Biochemist: The target is a HEAT repeat domain-containing protein from Actinomycetes: MKPEDQRVILDLVAYPGSAPRGTPEEVLRHFGADDGRALGLELLRGAVAERDGDQVEMALIVTDRFGLSPASLEPLITLCSADWHHAHEGIVSALGALHSPAAVPALQYLADWVPEYLDYDDSRAMGVKAVWALRRTPGPEAEEALRGLLASGSGIVREAAAKGLRSRGVSESEGM

The starting antibody Fv is: VH: EVQLQQSGPELVKPGASVKVSCKASGYSIIRSGLYWVKQNHGESLEWIAYIRIRFVSIFYNQKFQGKATVTLDKSSSTAFMHLNSLTSEDSAVYYCARYIHAFYFWGQGTLVTVSA VL: QAVVTQESALTTSPGETVTLTCRSSTGADEDDENFNWVQEKPDHLFSGLIGVFDVRIPGVPARFSGSLTGDKAVLTITGAQTEDEAIYFCALADRDVYVFGGGTKLTVL

In silico complex, binder last:
Amino acid sequence: MKPEDQRVILDLVAYPGSAPRGTPEEVLRHFGADDGRALGLELLRGAVAERDGDQVEMALIVTDRFGLSPASLEPLITLCSADWHHAHEGIVSALGALHSPAAVPALQYLADWVPEYLDYDDSRAMGVKAVWALRRTPGPEAEEALRGLLASGSGIVREAAAKGLRSRGVSESEGM
Amino acid sequence: EVQLQQSGPELVKPGASVKVSCKASGYSIIRSGLYWVKQNHGESLEWIAYIRIRFVSIFYNQKFQGKATVTLDKSSSTAFMHLNSLTSEDSAVYYCARYIHAFYFWGQGTLVTVSA
Amino acid sequence: QAVVTQESALTTSPGETVTLTCRSSTGADEDDENFNWVQEKPDHLFSGLIGVFDVRIPGVPARFSGSLTGDKAVLTITGAQTEDEAIYFCALADRDVYVFGGGTKLTVL
Repeated sequence: MKPEDQRVILDLVAYPGSAPRGTPEEVLRHFGADDGRALGLELLRGAVAERDGDQVEMALIVTDRFGLSPASLEPLITLCSADWHHAHEGIVSALGALHSPAAVPALQYLADWVPEYLDYDDSRAMGVKAVWALRRTPGPEAEEALRGLLASGSGIVREAAAKGLRSRGVSESEGM
Repeated sequence: EVQLQQSGPELVKPGASVKVSCKASGYSIIRSGLYWVKQNHGESLEWIAYIRIRFVSIFYNQKFQGKATVTLDKSSSTAFMHLNSLTSEDSAVYYCARYIHAFYFWGQGTLVTVSA
Repeated sequence: QAVVTQESALTTSPGETVTLTCRSSTGADEDDENFNWVQEKPDHLFSGLIGVFDVRIPGVPARFSGSLTGDKAVLTITGAQTEDEAIYFCALADRDVYVFGGGTKLTVL
């Protein structure tokens, strides 16, 4: 991905008290795109094809701003176990936002895996985030994944899984 | 073992500048987010700046734009905050704090005193 | 910017359960699970307690727990101890950054 493409995407990032440096419309014009969801999918697929880790991160900024196409599930699953990028926490968030039972195996994998670049994090932020994404994913597959994570070697992941199961039990009251 | 070691206290006159350092050990400073935080005399906390990982993106609280400038030295795993045009209102304790998904570790604080 | 509001002071006794609350001026949304709790002990000794998704930071005693109730973040200390006397700050996410509350001074008598 060219540096000017990255700059235009990074200009979408703003914080309270900071004016945004760019607009969603500017991003769409820059890429000649009519639809931001389609742009995000195209950028994810392009990143996979080129094994471009920086483009994965840029694509996730675009999908966060414009939303995810359901077709994004396919490249996100491919990226979840790839070791050539540093965007795994963002992939967890994107997979969770799809609310798709088809994402469950990927989320379960990410919940109990520590990529080398995240080995300094003894709070297991990626693992916890993946468990919470499973908690919010409908269907029995997510519950089975959470039960499997009760056997995690990480006490933090086990505790998060137990909380997630308890939360889903309360959410599934007799009226359903 | 993760530690954030800050530079020592500063006593300066109005109109001067000060540079506070925050050295990370036990991890590379580019692997997680870092906040600069001001603790006011009333013990309240205000975020000053946030350093986002990998692209060296620095975001400022608008209240501190023009007042604070943050830089990062990747090779020494050290962040710096420069405060300019100091007034008595800038007298405070300044912290760096490591953020992943929590304010995990804090530096010991740097007292800045601006006196006439 | 959001304003984050906490009780200014609370008093409890050893063995009691105490709750501290934290509210944003912008109100609650689905991302209110993005809250943090930080403890300040004497001589400006800051340490993290609770991160996002109620995760207790490694080394924090099990008596500390975080939750979200309605539009408030809540820190619960179940069986307070004398060493829990401290100032407790919450931080709530406002978009991509955290805004801190004014802190709650907890006294344990």

All structures and effects on binding here come from computation, not experiment.

Take VL Asp94→Gly, numbering sequentially along each chain. This CDR-L3 aspartate only grazes target Pro16. What is the predicted effect on binding?

Structural biologist: None. The glycine makes no lasting contact, and nearby contacts are gained and lost, suggesting the aspartate contributes little. The starting design remains the parent sequence.

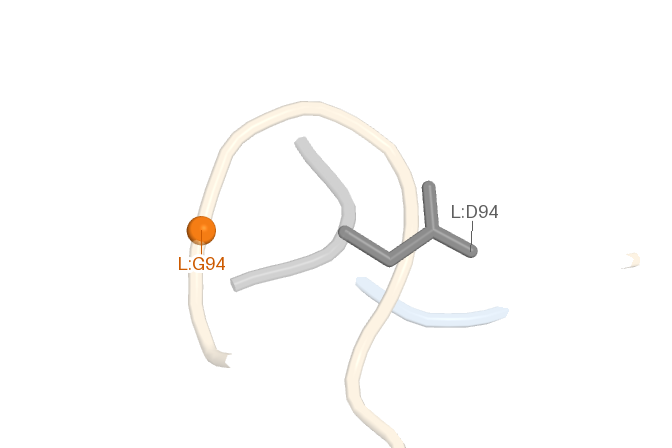
VL Asp94→Gly, with the old binder laid onto the new pose and no target residue near enough to draw; close-ups show old side chains gray, new ones orange and target residues blue. Only one of the repeated predictions is pictured each time, with dashes for its possible hydrogen bonds; some don't hold up in repeat predictions, and the text doesn't count them.

Biochemist: What happens to predicted affinity with VH Ser32→Trp, VH His101→Tyr and VL Arg95→Leu? The serine brushes target Tyr120, the histidine hydrogen-bonds to Ser123 and rests on Ala125, and the arginine lies against Pro16.

Structural biologist: Predicted affinity falls sharply. The variant has no reliable pose to inspect. The larger aromatics may crowd the interface, but no single substitution can be blamed.

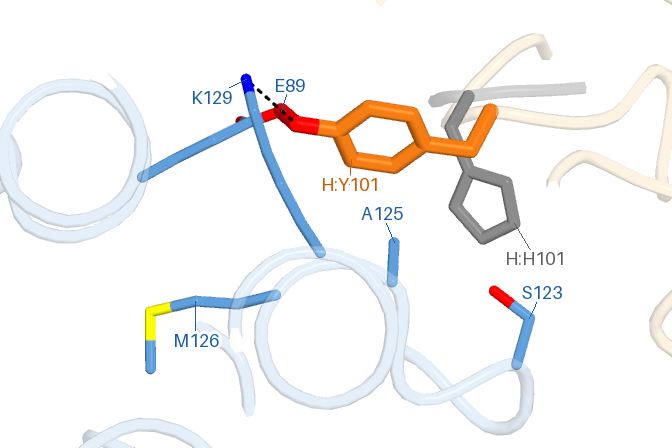
VH His101→Tyr with target Glu89, Ser123, Ala125, Met126 and Lys129.

Biochemist: In CDR-H2, VH Arg54 forms salt bridges with target Asp54 and Glu57, and VH Phe55 packs against Glu57 and Met58. Do Arg54→Asp and Phe55→Asn together improve modelled binding?

Structural biologist: No, they make it worse in the model, and the pose is uncertain. Aspartate would face two like charges, while asparagine gives up hydrophobic surface. Either could matter.

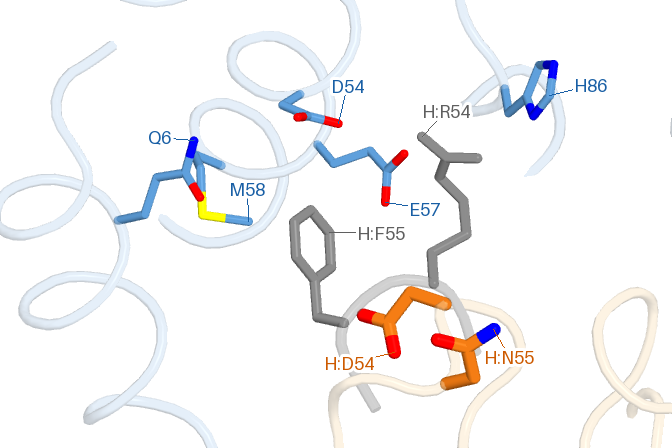
VH Arg54→Asp and Phe55→Asn laid onto the parent's pose, with target Gln6, Asp54, Glu57, Met58 and His86.

Biochemist: Does VH Ile58→Leu, at a CDR-H2 position with no stable target contact, strengthen predicted binding?

Structural biologist: No, predicted binding stays about the same. Leucine makes no stable contact either, so despite small shifts elsewhere, the choice of isomer seems unimportant.

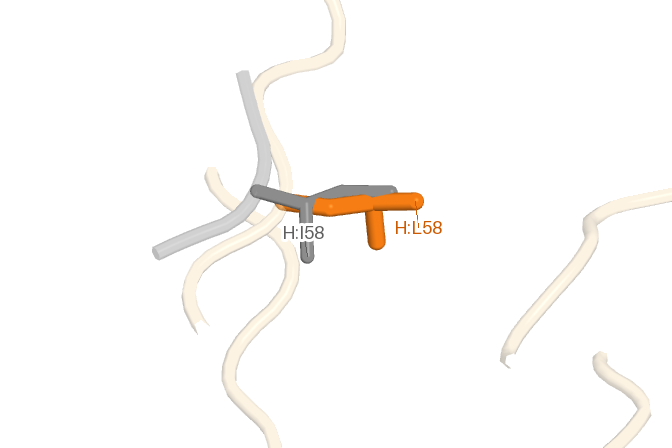
VH Ile58→Leu, with no target residue near enough to draw.

Biochemist: Is binding expected to go down with VH Phe55→Leu plus VL Asp96→Asn? The ring sits on target Glu57 and Met58, and the aspartate just reaches Ala14.

Structural biologist: No, it is expected to stay level. Leucine lightly touches target Leu10, Glu57 and Met58, and asparagine skims the loop from Ala14 to Gly17. A smaller hydrophobic residue appears tolerable at VH 55, at least in this pairing.

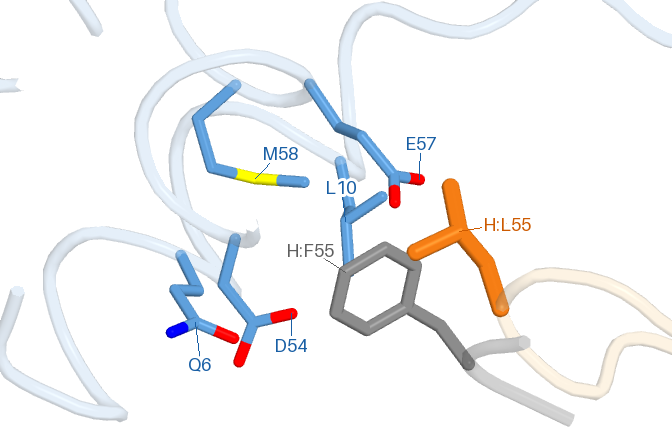
VH Phe55→Leu with target Gln6, Leu10, Asp54, Glu57 and Met58.

Biochemist: VH Arg54→His with VL Arg95→Phe replaces the arginine bridging target Asp54 and Glu57 and the one against Pro16. What is the predicted consequence, briefly?

Structural biologist: A steep decline, with no trustworthy pose. Histidine is shorter and mostly uncharged, so it probably cannot keep those salt bridges. However, both variants that replace VL Arg95 fare badly, so that loss may contribute.

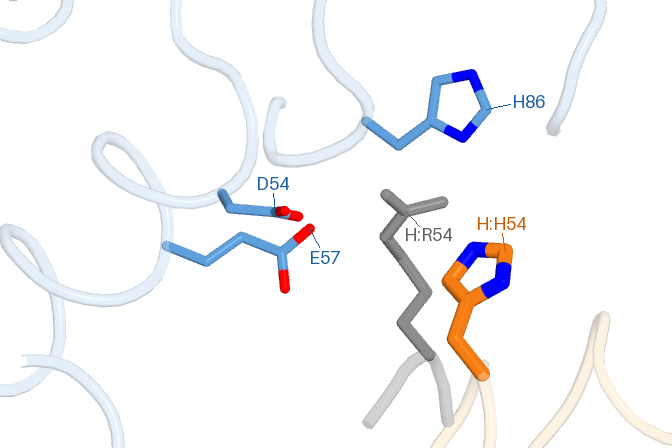
VH Arg54→His with target Asp54, Glu57 and His86.

Biochemist: What happens to computed affinity when VH Phe55→Tyr adds a hydroxyl to the ring on target Glu57 and Met58?

Structural biologist: Computed affinity holds steady. Tyrosine keeps that packing, reaches Leu10 and hydrogen-bonds to Glu57, but VH Arg54 loses its salt bridge to target Asp54. The gains and the loss may cancel.

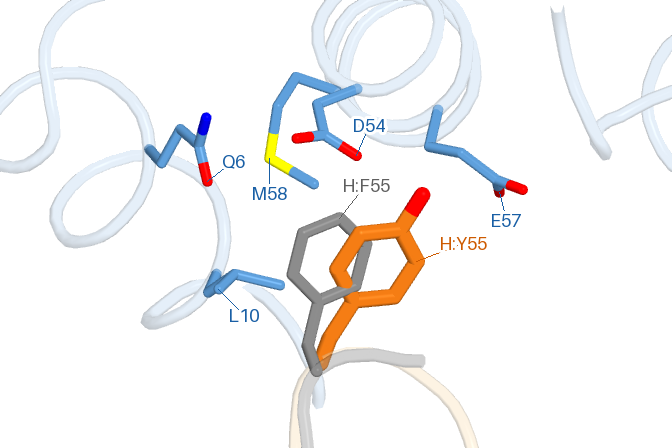
VH Phe55→Tyr with target Gln6, Leu10, Asp54, Glu57 and Met58.

Biochemist: VH Arg31, in CDR-H1, leans on target Tyr120 and makes a backbone hydrogen bond to it. Does Arg31→Gly improve predicted binding?

Structural biologist: No, the prediction is roughly neutral. Glycine has no steady contact, so the arginine's hold on Tyr120 looks dispensable, perhaps because VH Tyr27 and Arg98 also pack there in the parent sequence.

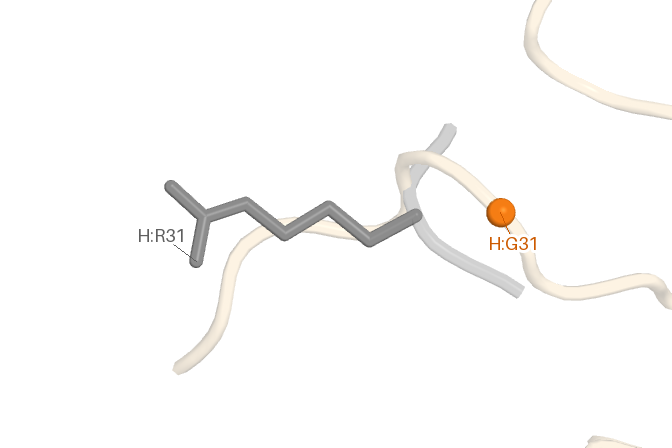
VH Arg31→Gly, with the old binder laid onto the new pose and no target residue near enough to draw.

Biochemist: Does VH Arg54→Lys, at the salt bridges to target Asp54 and Glu57, strengthen modelled binding?

Structural biologist: No, modelled binding is about the same. Lysine keeps both bridges and packs against Glu57. Set beside the aspartate and histidine variants, this suggests that a long, positively charged side chain is what counts.

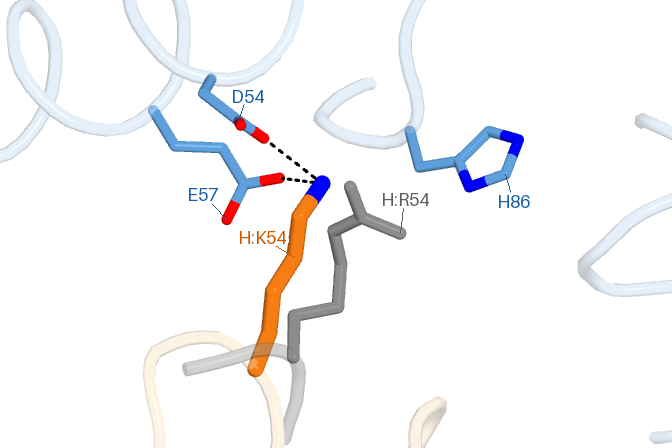
VH Arg54→Lys with target Asp54, Glu57 and His86.

Biochemist: Neither VH Ser28 in CDR-H1 nor VH Ser57 in CDR-H2 holds a target contact. Does predicted binding drop with Ser28→Pro and Ser57→Leu?

Structural biologist: No, it is predicted to rise instead, and this variant becomes the parent sequence. The leucine packs against target Leu10. VH Ile58 also gains a backbone hydrogen bond to Arg21, and VL Asp31 meets Arg136. The new hydrophobic contact is a plausible cause, but the proline, though it has no steady contact, could help by stiffening its loop.

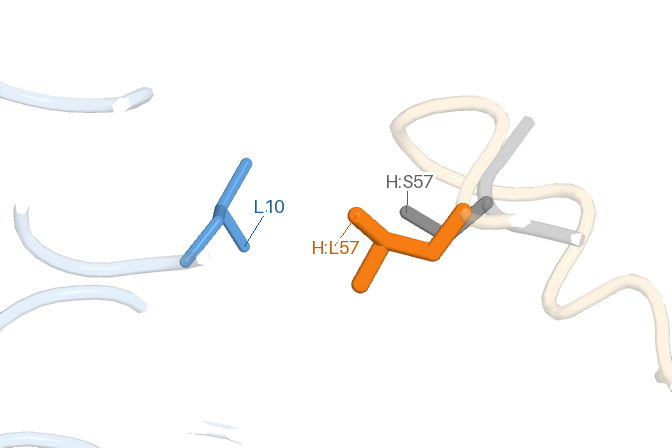
VH Ser57→Leu with target Leu10.

Biochemist: In CDR-L2, VL Phe53 lies on target Val128, Lys129 and Trp132, and VL Val55 on Val128. What is the computed effect of Phe53→Tyr with Val55→Thr?

Structural biologist: None. Tyrosine preserves the ring's packing, while the more polar threonine only brushes Ser123 and Val128. The pair appears to add nothing to this helical patch.

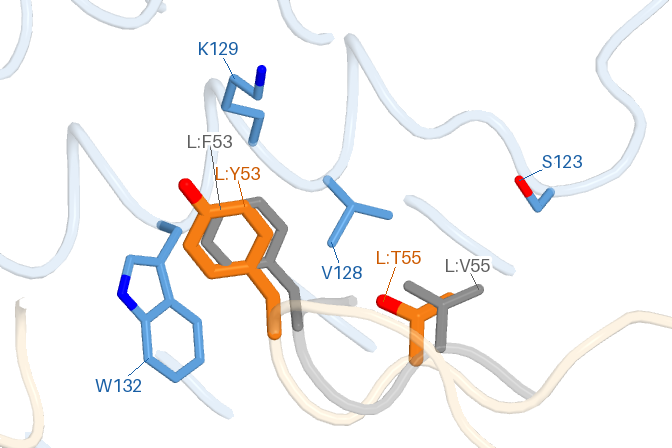
VL Phe53→Tyr and Val55→Thr with target Ser123, Val128, Lys129 and Trp132.

Biochemist: What happens to predicted affinity with VH Phe55→Ser, VH His101→Tyr and VL Asp96→Leu? The phenylalanine now covers target Leu10, Asp54, Glu57 and Met58. The histidine hydrogen-bonds to Glu89 and touches Ala125, and the aspartate rests on Tyr15.

Structural biologist: Predicted affinity drops a long way, and no dependable pose emerges. Serine would leave the Leu10 and Met58 patch uncovered, and tyrosine may not fit the histidine's site. His101→Tyr now appears in two poor variants, though never alone.

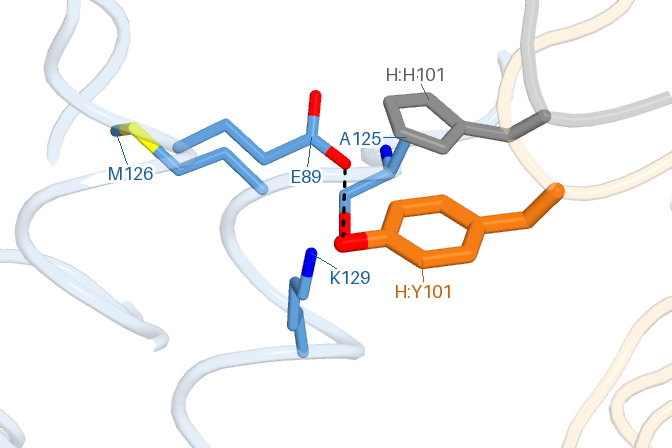
VH His101→Tyr with target Glu89, Ala125, Met126 and Lys129.

Biochemist: Does VL Phe53→Tyr alone, on target Val128, Lys129 and Trp132, improve computed binding?

Structural biologist: No, it computes as roughly neutral. The ring meets the same residues, while VH Tyr104 trades a hydrogen bond to Asp122 for packing on Ser123. The hydroxyl seems to be accommodated without finding a partner.

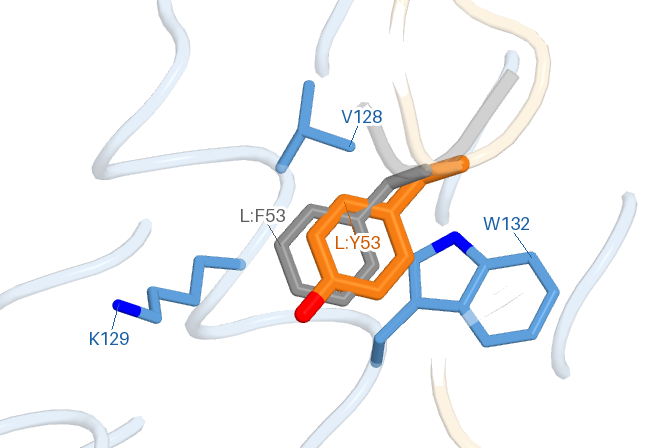
VL Phe53→Tyr with target Val128, Lys129 and Trp132.

Biochemist: Does VH Phe55→Trp, over target Leu10, Asp54, Glu57 and Met58, strengthen predicted binding?

Structural biologist: Yes, it strengthens predicted binding and is carried into the parent sequence. Tryptophan keeps that packing and hydrogen-bonds to Glu57. Tyrosine also bonds to Glu57 without a predicted gain, albeit in an earlier parent, so the broader ring probably matters too.

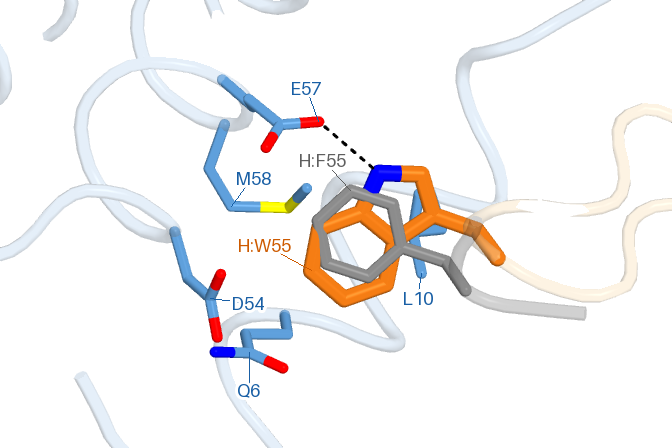
VH Phe55→Trp with target Gln6, Leu10, Asp54, Glu57 and Met58.

Biochemist: Is binding expected to weaken with VL Phe53→Tyr, Val55→Ile and Val97→Ser? Phe53 contacts target Val128, Lys129 and Trp132, Val55 contacts Val128, and Val97 sits on Tyr15 and Pro16.

Structural biologist: No, it is expected to strengthen, and all three substitutions are kept. Tyrosine packs on Lys129 and Trp132, with a backbone hydrogen bond to the latter, and isoleucine spans Ala125 and Val128. Serine only skims Pro16 and Gly17, but VL Tyr98 now meets Tyr15 and VL Asp96 bonds to Gly17, backbone to backbone. VH Arg31 leaves Tyr120.

Since the tyrosine alone is predicted neutral, the gain may come from isoleucine's extra reach, from serine letting CDR-L3 settle differently, or from the combination.

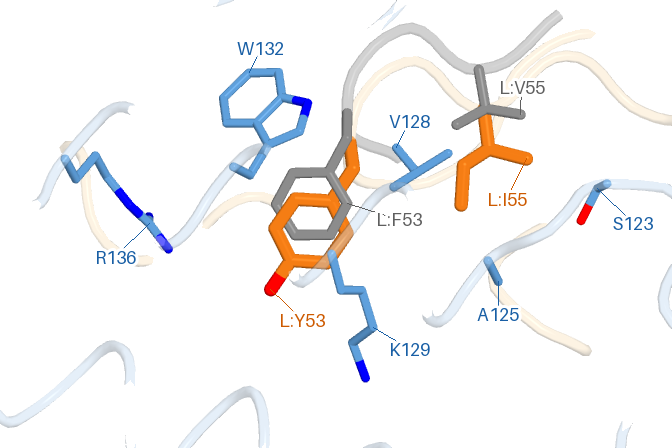
VL Phe53→Tyr and Val55→Ile with target Ser123, Ala125, Val128, Lys129, Trp132 and Arg136.

Biochemist: Which design is best overall?

Structural biologist: That one, carrying VH Pro28, Trp55 and Leu57 with VL Tyr53, Ile55 and Ser97. It is predicted to bind far better than the start, with a confidently modelled interface.

Its sequence is: VH: EVQLQQSGPELVKPGASVKVSCKASGYPIIRSGLYWVKQNHGESLEWIAYIRIRWVLIFYNQKFQGKATVTLDKSSSTAFMHLNSLTSEDSAVYYCARYIHAFYFWGQGTLVTVSA VL: QAVVTQESALTTSPGETVTLTCRSSTGADEDDENFNWVQEKPDHLFSGLIGVYDIRIPGVPARFSGSLTGDKAVLTITGAQTEDEAIYFCALADRDSYVFGGGTKLTVL

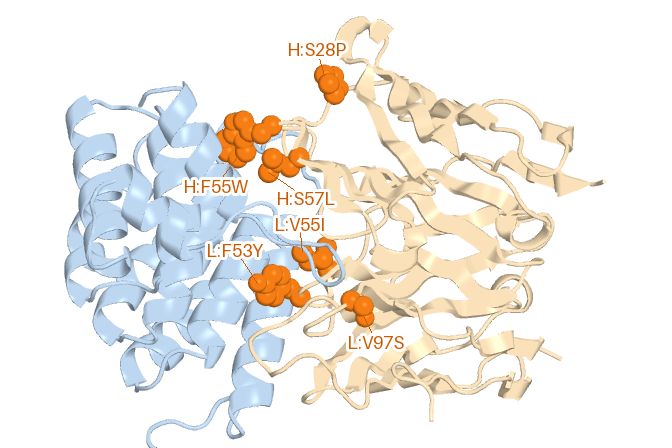
The whole final complex, with the target pale blue, the binder pale orange and side chains that differ from the start as orange spheres.

Biochemist: What does this target want from a binder?

Structural biologist: In CDR-H2, the predictions favor arginine or lysine at VH 54, facing target Asp54 and Glu57. Beside it they favor tryptophan at VH 55 and, less certainly, leucine at VH 57, covering the patch around target Leu10 and Met58. In CDR-L2, they favor an aromatic at VL 53 against Lys129 and Trp132, and probably isoleucine at VL 55 against Ala125 and Val128.

The final model also has VH Tyr35, Trp47, Tyr50 and Phe59 and VL Tyr98 around target Tyr15, VH His101 bonded to Glu89, and VL Asp31 and Glu33 paired with Arg136, although none of these is varied alone.

The predictions argue against losing the positive charge at VH 54, small polar residues at VH 55, tyrosine at VH 101 and hydrophobic replacements for VL Arg95. Each of those warnings rests on variants with several substitutions.